# Shaping an antibody against a DUF393 protein

The target, a DUF393 domain-containing protein from Gammaproteobacteria: MDKKKLFYDGACPLCNAEVSQLKKHADDNLEFINVHDMCVAESQIKALLRELHYENANGDVLKGLDANVAAWQHTRWGILWEWLRWPVIKPVADSIYNAWADRRFKRLYPDR

The starting antibody Fv: VH: EVQLVESGGGLVQPKGSLKLSCAASGFTLTFLYQNWVRQAPGKGLEWVARILGKDDDYVTYYADSVKDRFTISRDDSQSMLYLQMNNLKTEDTAMYYCVRDDPVYWGQGTSVTVSS VL: DIQMTQSPASLSASVGETVTITCRASGNVGIYVAWFQQKQGKSPQLLVYNANSLKDGVPSRFSGSGSGTQYSLKINSLQPEDFGSYYCQHIGDTTDTFGGGTKLEIK

Modelled complex:
Amino acid sequence: MDKKKLFYDGACPLCNAEVSQLKKHADDNLEFINVHDMCVAESQIKALLRELHYENANGDVLKGLDANVAAWQHTRWGILWEWLRWPVIKPVADSIYNAWADRRFKRLYPDR
Amino acid sequence: EVQLVESGGGLVQPKGSLKLSCAASGFTLTFLYQNWVRQAPGKGLEWVARILGKDDDYVTYYADSVKDRFTISRDDSQSMLYLQMNNLKTEDTAMYYCVRDDPVYWGQGTSVTVSS
Amino acid sequence: DIQMTQSPASLSASVGETVTITCRASGNVGIYVAWFQQKQGKSPQLLVYNANSLKDGVPSRFSGSGSGTQYSLKINSLQPEDFGSYYCQHIGDTTDTFGGGTKLEIK
């Protein structure tokens, strides 16, 4: 059976701290893939490093905060993350996450 | 378990056509790139073609030696990769491998011989 | 397109020796270089990815290094199973390029 997959930036300390908690508490249906361990083209690596990617069993890909919330659904604390997807909150939460992700990417990878 | 199985090779005359297939099992990563690589007998590896993933609209790229003669395509719903080879030449004689980017897996290859 | 010039084309060495294979790129390829081993009659197998990262399961006597245009694969303390052909690869955004290969033979 194909597992869902979370693609994360293993060189990002905050990202690793979060992924460490996910690895500890997530069910067996989530596979963790460190983007720095992938053997793929530069443009593909850059896209994967800019934001989280989550692939479900059908091959559909969620990105950014959607990917983050989906990953946490594999834990008993998934409900705590669902508020970020409520209609009034979602646009604001996505904006804050995307701003943070962009600043994080530029800080960690200034030559890119 | 990831497996890549090539098929469709054989003996074909110059200017003939042949379609290679690669069946993948054990993963569903639609955003990964897929490639064909060939190796002429006793020679080194030569990249032939690449098809990008769903997020990149399945854009294709080719080595200059096969451009306009070969067409790469994929069917993600059936986990298949294809290489349509037209106007074959004797220098196209090689073992053809299906190769997927990360994780990097190679098939066992399918042999194509172009000879009169 | 990037050209990968691999040297030497052929190398003879004894078990226990240390050997180095090099690849020079015609332009800056960053970390996007991989190294493969191919034994006779078999498909190539990944050894090193992203220039210097060792694939899980590959013995630690293999190491990759380099940046920019100059890359090397080093094999310390050769074992009998290490003889075969070695290839470098640049994984580009549009095209890929393999080096010409190095045949590593028992002396």

The site had two parts. The heavy chain (HC) laid CDR-H1 across a patch including target Lys5, Phe7, Leu48 and Glu55. The light chain (LC), helped by CDR-H3, followed the target from His36 to Ser43.

All structures and outcomes here were computed, not measured in an assay. Antibody residues are marked HC or LC, and unmarked residues are the target's. Numbering is sequential along each chain. Each step began from the baseline, the best design so far.

## CDR-H1 and the light-chain framework

Step 1 tried HC Leu29→Lys, where the leucine rested on Lys5, Phe7 and Glu55. The swap was predicted to weaken binding and was dropped. The lysine could not be placed reliably, so this design may have depended on the leucine's packing.

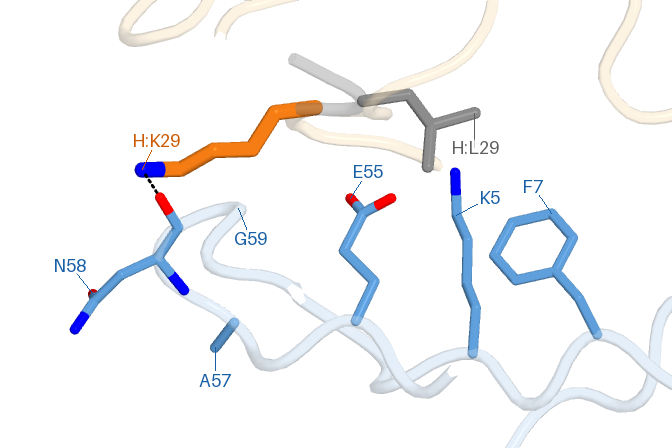
HC Leu29→Lys near Lys5, Phe7 and Glu55, with the old side chain gray, the new one orange and target residues blue. The close-ups each come from a single predicted structure, whose polar contacts are dashed; only those that persist from model to model count as bonds in the text.

Step 2 paired HC Leu32→Ile/LC Tyr49→Lys. The leucine grazed Met38, Val40 and Gln44, while the tyrosine hydrogen-bonded to Asp37 and lay against it and Cys39. The modelled interaction was weaker, and the baseline stayed. The new contacts were uncertain. Lysine could in principle pair with Asp37, but would probably miss the ring's packing.

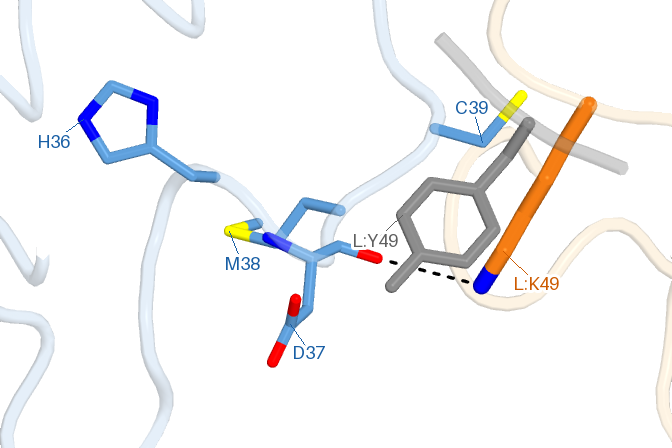
LC Tyr49→Lys beside Asp37 and Cys39.

Step 3 made HC Gly26→Lys, at a glycine just brushing Asp2. Predicted engagement improved, and the swap entered the baseline. The lysine also only brushed Asp2, but HC Phe27 gained packing on Asn58. A shifted loop or loose charge attraction may have helped.

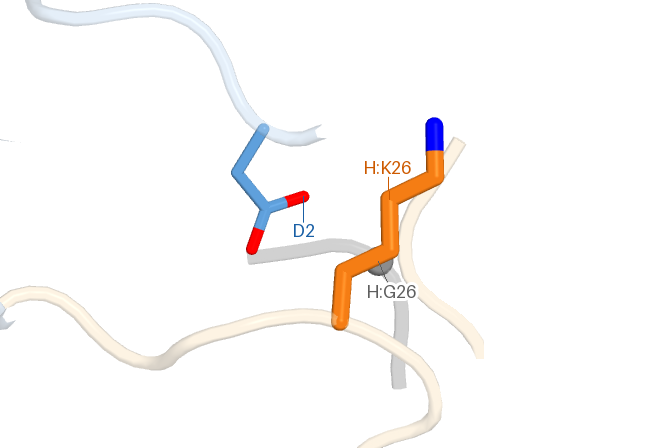
HC Gly26→Lys near Asp2.

## The light-chain loops and their heavy-chain neighbours

Step 4 brought HC Val104→Ile/LC Tyr32→Asn, at residues lying against Cys39 and Glu42 respectively. The pair worsened predicted binding and was set aside. Isoleucine kept the Cys39 contact, while asparagine only skimmed Val40 and Glu42, making the lost ring the likelier cause.

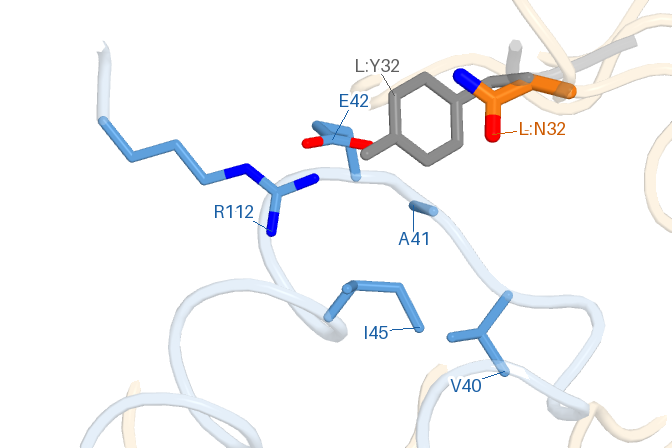
LC Tyr32→Asn beside Val40, Ala41 and Glu42.

Step 5 tried HC Lys26→Ser/LC Asn50→Ser. The lysine grazed Asp2, and the asparagine hydrogen-bonded to the backbone of His36 and Met38. Binding was expected to be about the same, so the baseline stood. HC Ser26 had no lasting contact and LC Ser50 only light ones, suggesting that those hydrogen bonds were dispensable.

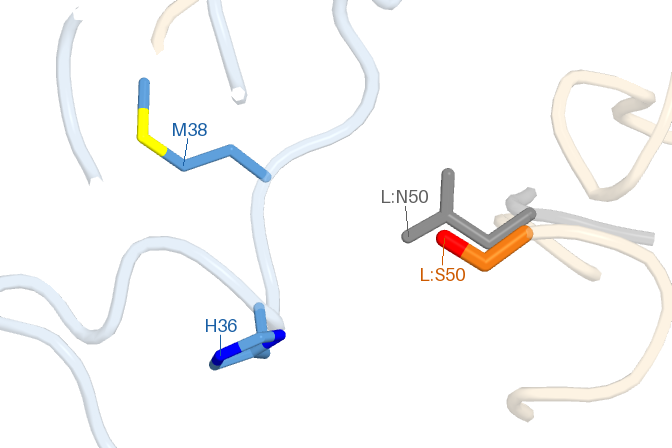
LC Asn50→Ser beside His36 and Met38.

Step 6 combined HC Thr28→Asn/LC Tyr32→Leu. The threonine lightly touched Glu55, and the tyrosine leaned on Glu42. Relative to the baseline, the computed interaction was far weaker, and both swaps were discarded. No dependable structure emerged to show which was responsible.

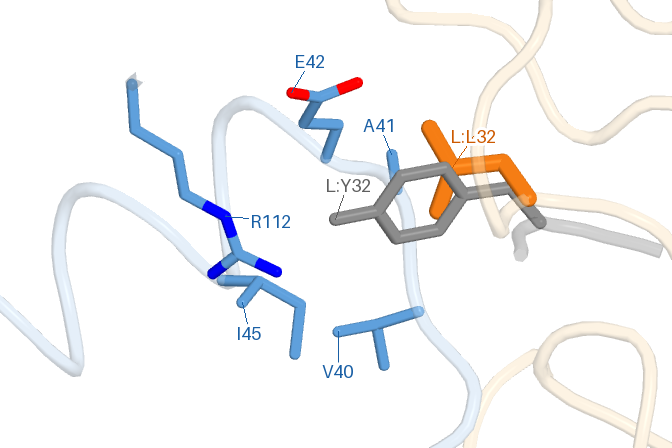
LC Tyr32→Leu near Ala41 and Glu42.

Step 7 made HC Phe27→Trp/LC Asp93→Tyr. The phenylalanine covered Ala57, Asn58 and Gly59. The aspartate hydrogen-bonded to the backbone of Glu42 and Ser43, and to the Ser43 side chain. Predicted engagement fell sharply, and the pair was rejected. Neither ring had a clear position; extra bulk or lost hydrogen bonds could explain the fall.

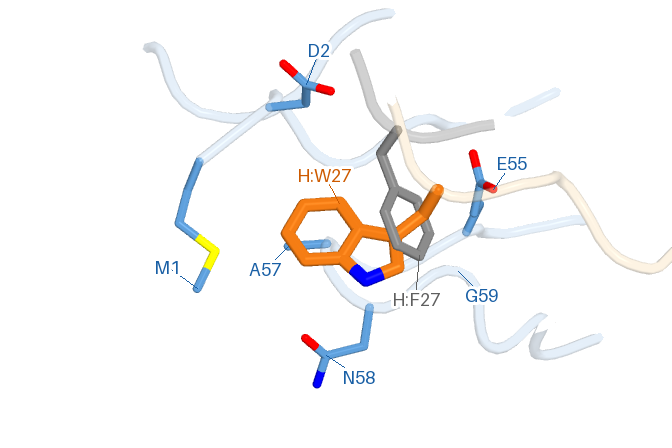
HC Phe27→Trp beside Ala57, Asn58 and Gly59.

Step 8 introduced HC Leu29→Ile/LC Gly92→Phe. The leucine sat on Lys5, Phe7 and Glu55, and the glycine just reached Ala41. The pair greatly worsened modelled binding and was dropped. The geometry was unresolved, though either branching near the backbone or a ring replacing glycine might strain a loop.

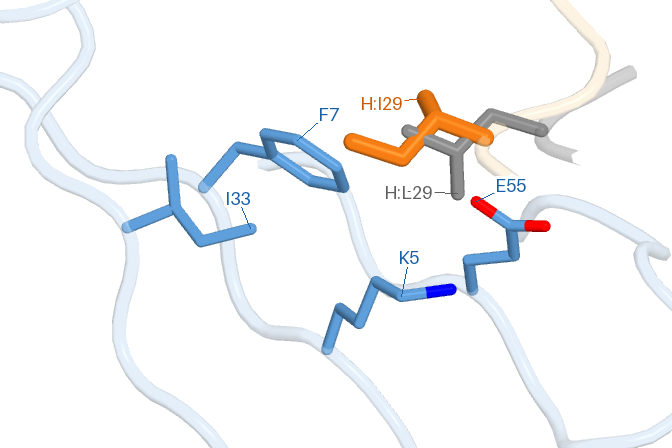
HC Leu29→Ile near Lys5, Phe7 and Glu55.

Step 9 tried LC Tyr32→Asn/LC Ile91→Val, at residues resting on Glu42 and Ala41 respectively. Binding was predicted to be much weaker, leaving the baseline unchanged. Neither residue could be located with confidence. Shortening both plausibly removed too much packing along this stretch.

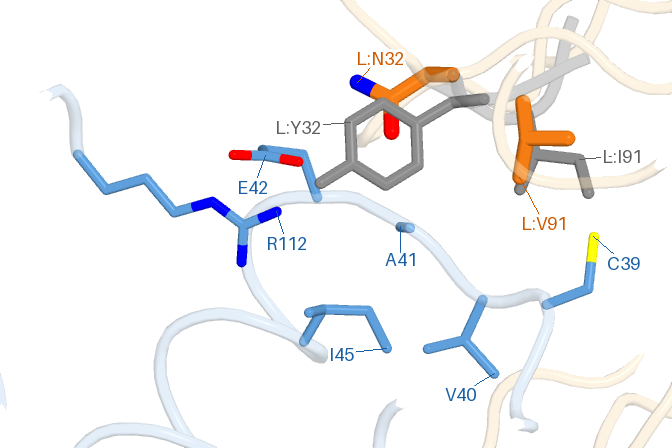
LC Tyr32→Asn/LC Ile91→Val around Cys39, Val40, Ala41 and Glu42.

## The Phe7 patch and the Ser43 edge

Step 10 paired HC Phe31→Thr/HC Leu32→Ile. The phenylalanine nestled against Phe7, Leu48 and Val61, with its backbone hydrogen-bonded to Gln44. The leucine skimmed Met38, Val40 and Gln44. The modelled interaction was far weaker, and neither swap was kept. No reliable arrangement emerged; threonine may be too small and polar for this hydrophobic patch.

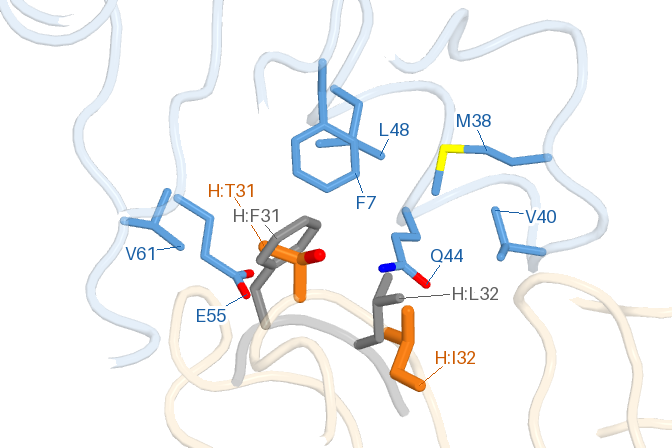
HC Phe31→Thr/HC Leu32→Ile near Phe7, Met38, Gln44 and Leu48.

Step 11 made HC Phe31→His/LC Asn50→Lys, replacing the same phenylalanine and the asparagine bonded to His36 and Met38. Computed engagement dropped steeply, so the baseline held. With the contacts unresolved, a polar ring on the hydrophobic patch and a long, charged replacement for asparagine were both suspects.

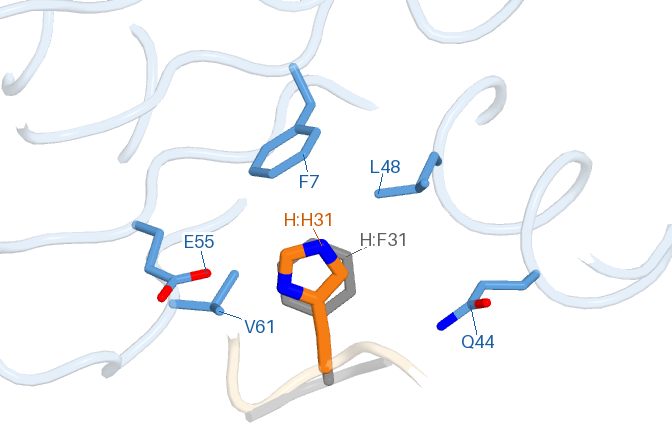
HC Phe31→His beside Phe7, Leu48 and Val61.

Step 12 was LC Asp93→Thr alone, at the aspartate bonded to Glu42 and Ser43. It greatly worsened predicted binding and was rejected. The threonine's placement was uncertain, but the loss could be traced to this one swap. A carboxylate can accept several hydrogen bonds from backbone amides and a serine, a job threonine probably could not reproduce.

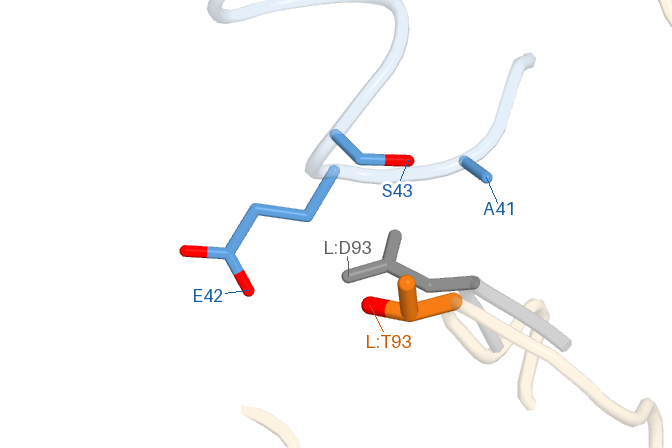
LC Asp93→Thr beside Ala41, Glu42 and Ser43.

## CDR-H1 with CDR-H3

Step 13 tried HC Phe31→Leu/HC Asp102→Val. The phenylalanine occupied the Phe7 patch, and the aspartate lay against Met38. Predicted binding was about the same, and the baseline stayed. Leucine met Phe7, His53 and Val61 and kept the backbone bond to Gln44, so a ring seemed unnecessary. Valine only brushed Cys39 and Val40. Elsewhere, HC Thr30 gained a backbone hydrogen bond to Glu55, while HC Tyr33 lost its bond to Ser43.

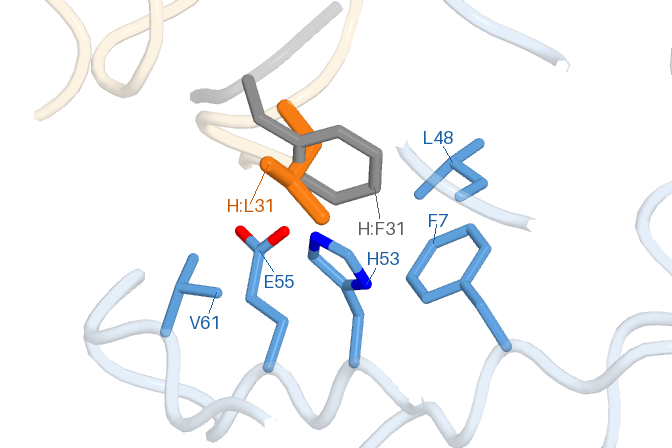
HC Phe31→Leu near Phe7, His53 and Val61.

Step 14 combined HC Phe31→Leu/HC Pro103→Ser, changing that phenylalanine along with a proline that had no consistent target contact. The computed interaction was stronger, and both swaps joined the baseline. Leucine again met Phe7, His53 and Val61, serine found no steady partner, and HC Asp102 lost its packing on Met38. These contacts did not explain the gain, though removing proline may have relaxed CDR-H3.

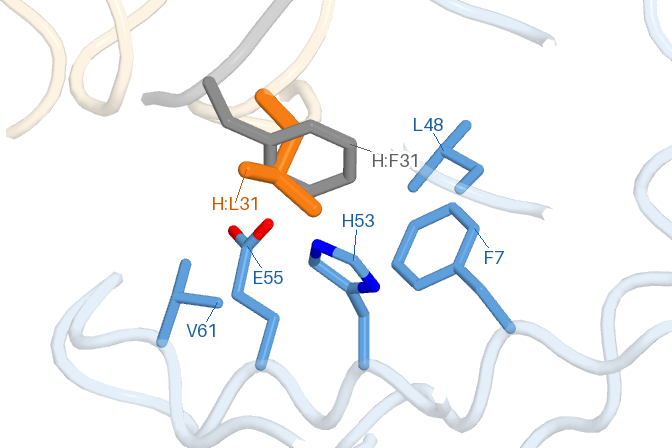
HC Phe31→Leu among Phe7, Leu48, His53 and Val61.

Step 15 made HC Leu29→Lys/HC Asp102→Gly. The leucine rested on Lys5 and Phe7, and the aspartate now lay on Val40. Predicted engagement improved, and both were carried forward.

The lysine formed a salt bridge with Asp2, bonded through its backbone to Glu55, and lay along Ala57, Asn58 and Gly59. Glycine only grazed Cys39 and Val40. HC Leu31, HC Leu32 and HC Tyr33 gained contacts, although hydrogen bonds from HC Tyr33 to Ser43 and LC Asn50 to Met38 disappeared. Since the same lysine swap lost in step 1, its value probably depended on the glycine, the swaps already adopted, or both.

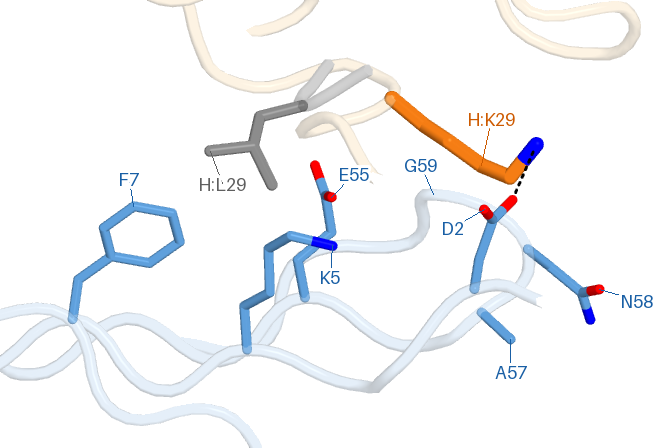
HC Leu29→Lys near Asp2, Glu55, Ala57, Asn58 and Gly59.

Step 16 introduced HC Phe27→Leu/HC Val104→Ala. The phenylalanine by now only brushed Lys5, and the valine sat against Cys39. The pair improved modelled binding and became part of the baseline. Both smaller residues touched those same partners lightly. HC Asp56 gained a hydrogen bond to Gln44, which lost its backbone bond from HC Leu31 and its packing with HC Leu32. Less bulk may have let the loops resettle.

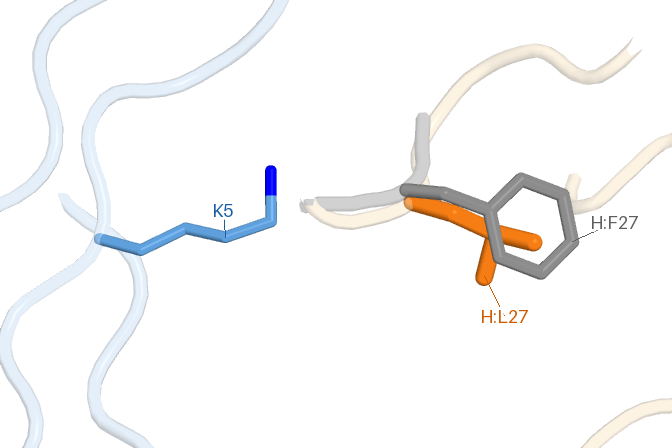
HC Phe27→Leu beside Lys5.

## Around Asp2, Glu55 and Ala41

Step 17 tried HC Lys29→Leu/LC Tyr32→Phe. The lysine engaged Asp2, Glu55 and the turn from Ala57 to Gly59, while the tyrosine covered Ala41 and Glu42. Binding was predicted to weaken, and the pair was dropped. Phenylalanine preserved the tyrosine's packing, but leucine moved onto Lys5, Phe7 and Ile33, and nearby contacts rearranged. Losing the lysine's salt bridge and loop arrangement seemed the likelier cause.

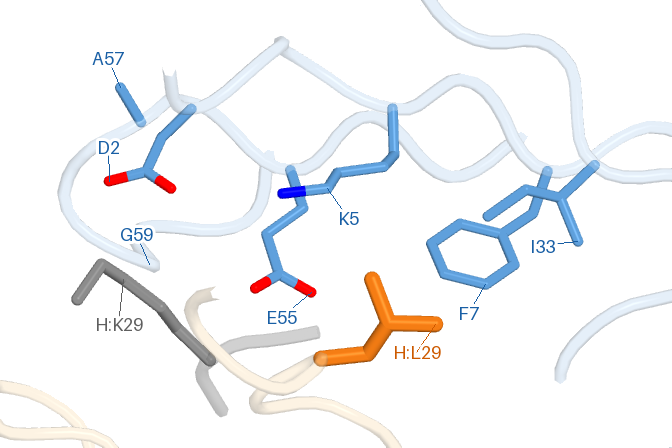
HC Lys29→Leu near Asp2, Lys5, Phe7 and Ile33.

Step 18 paired HC Thr30→Tyr/LC Gly92→Glu. The threonine hydrogen-bonded to Glu55 and the Gly59 backbone, and the glycine skimmed Ala41. The modelled interaction was weaker, so the baseline stood. Tyrosine bonded to Asp2 and kept the backbone bond to Glu55, but lacked threonine's other hydrogen bonds. HC Lys29 also lost its Asp2 salt bridge and Glu55 bond. Glutamate hardly touched Ala41, which suggests that the bulky tyrosine caused the disruption.

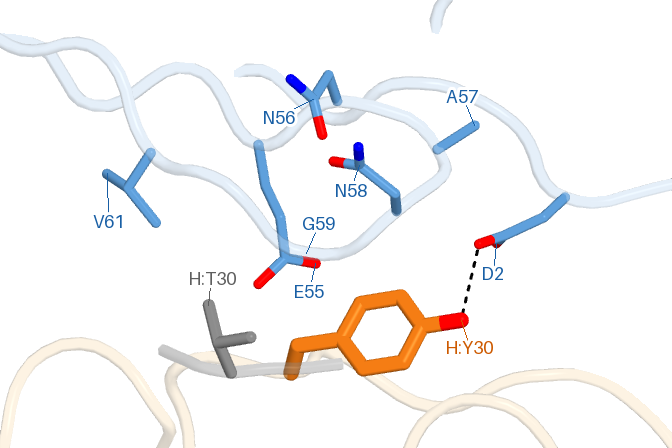
HC Thr30→Tyr near Asp2, Glu55 and Gly59.

## The whole interface

The best design was the baseline from step 16: VH: EVQLVESGGGLVQPKGSLKLSCAASKLTKTLLYQNWVRQAPGKGLEWVARILGKDDDYVTYYADSVKDRFTISRDDSQSMLYLQMNNLKTEDTAMYYCVRDGSAYWGQGTSVTVSS VL: DIQMTQSPASLSASVGETVTITCRASGNVGIYVAWFQQKQGKSPQLLVYNANSLKDGVPSRFSGSGSGTQYSLKINSLQPEDFGSYYCQHIGDTTDTFGGGTKLEIK

It carried HC Gly26→Lys/Phe27→Leu/Leu29→Lys/Phe31→Leu/Asp102→Gly/Pro103→Ser/Val104→Ala, with the light chain unchanged. Its predicted binding was far better than the starting design's, and its interface was modelled with confidence.

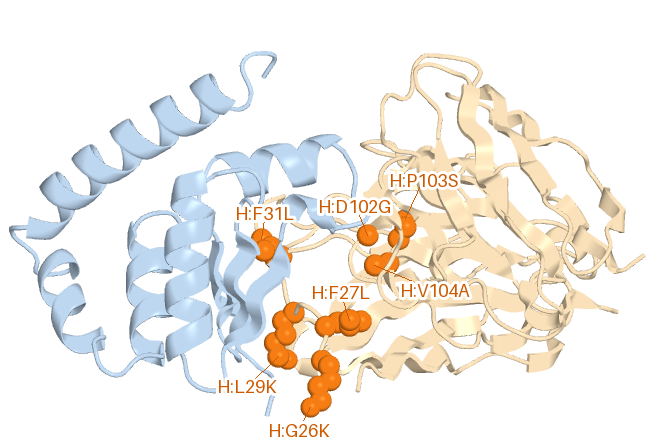
The final complex, with the target pale blue, the binder pale orange and side chains that differ from the start as orange spheres.

## What this target wants

In CDR-H1, the predictions favor a sizeable hydrophobic residue at HC 31, such as leucine, against Phe7, Leu48, His53 and Val61. Beside it, they favor a compact hydrogen-bonding threonine at HC 30 for Glu55 and Gly59. Lysine at HC 29 can reach Asp2, but was favored only alongside other heavy-chain changes. The best design also had lysine at HC 26 and small residues at HC 102 to 104, where the HC Ser103 backbone bonded to that of Cys39.

On the light chain, the clearest predicted preference is for aspartate at LC 93, facing Glu42 and Ser43. Paired swaps suggest, less firmly, keeping aromatic rings at LC 32 and LC 49 and isoleucine at LC 91 to cover the stretch from Asp37 to Glu42. With the same caution, the predictions favor avoiding polar residues at HC 31, isoleucine at HC 32, and added bulk at HC 27, HC 30 or LC 92.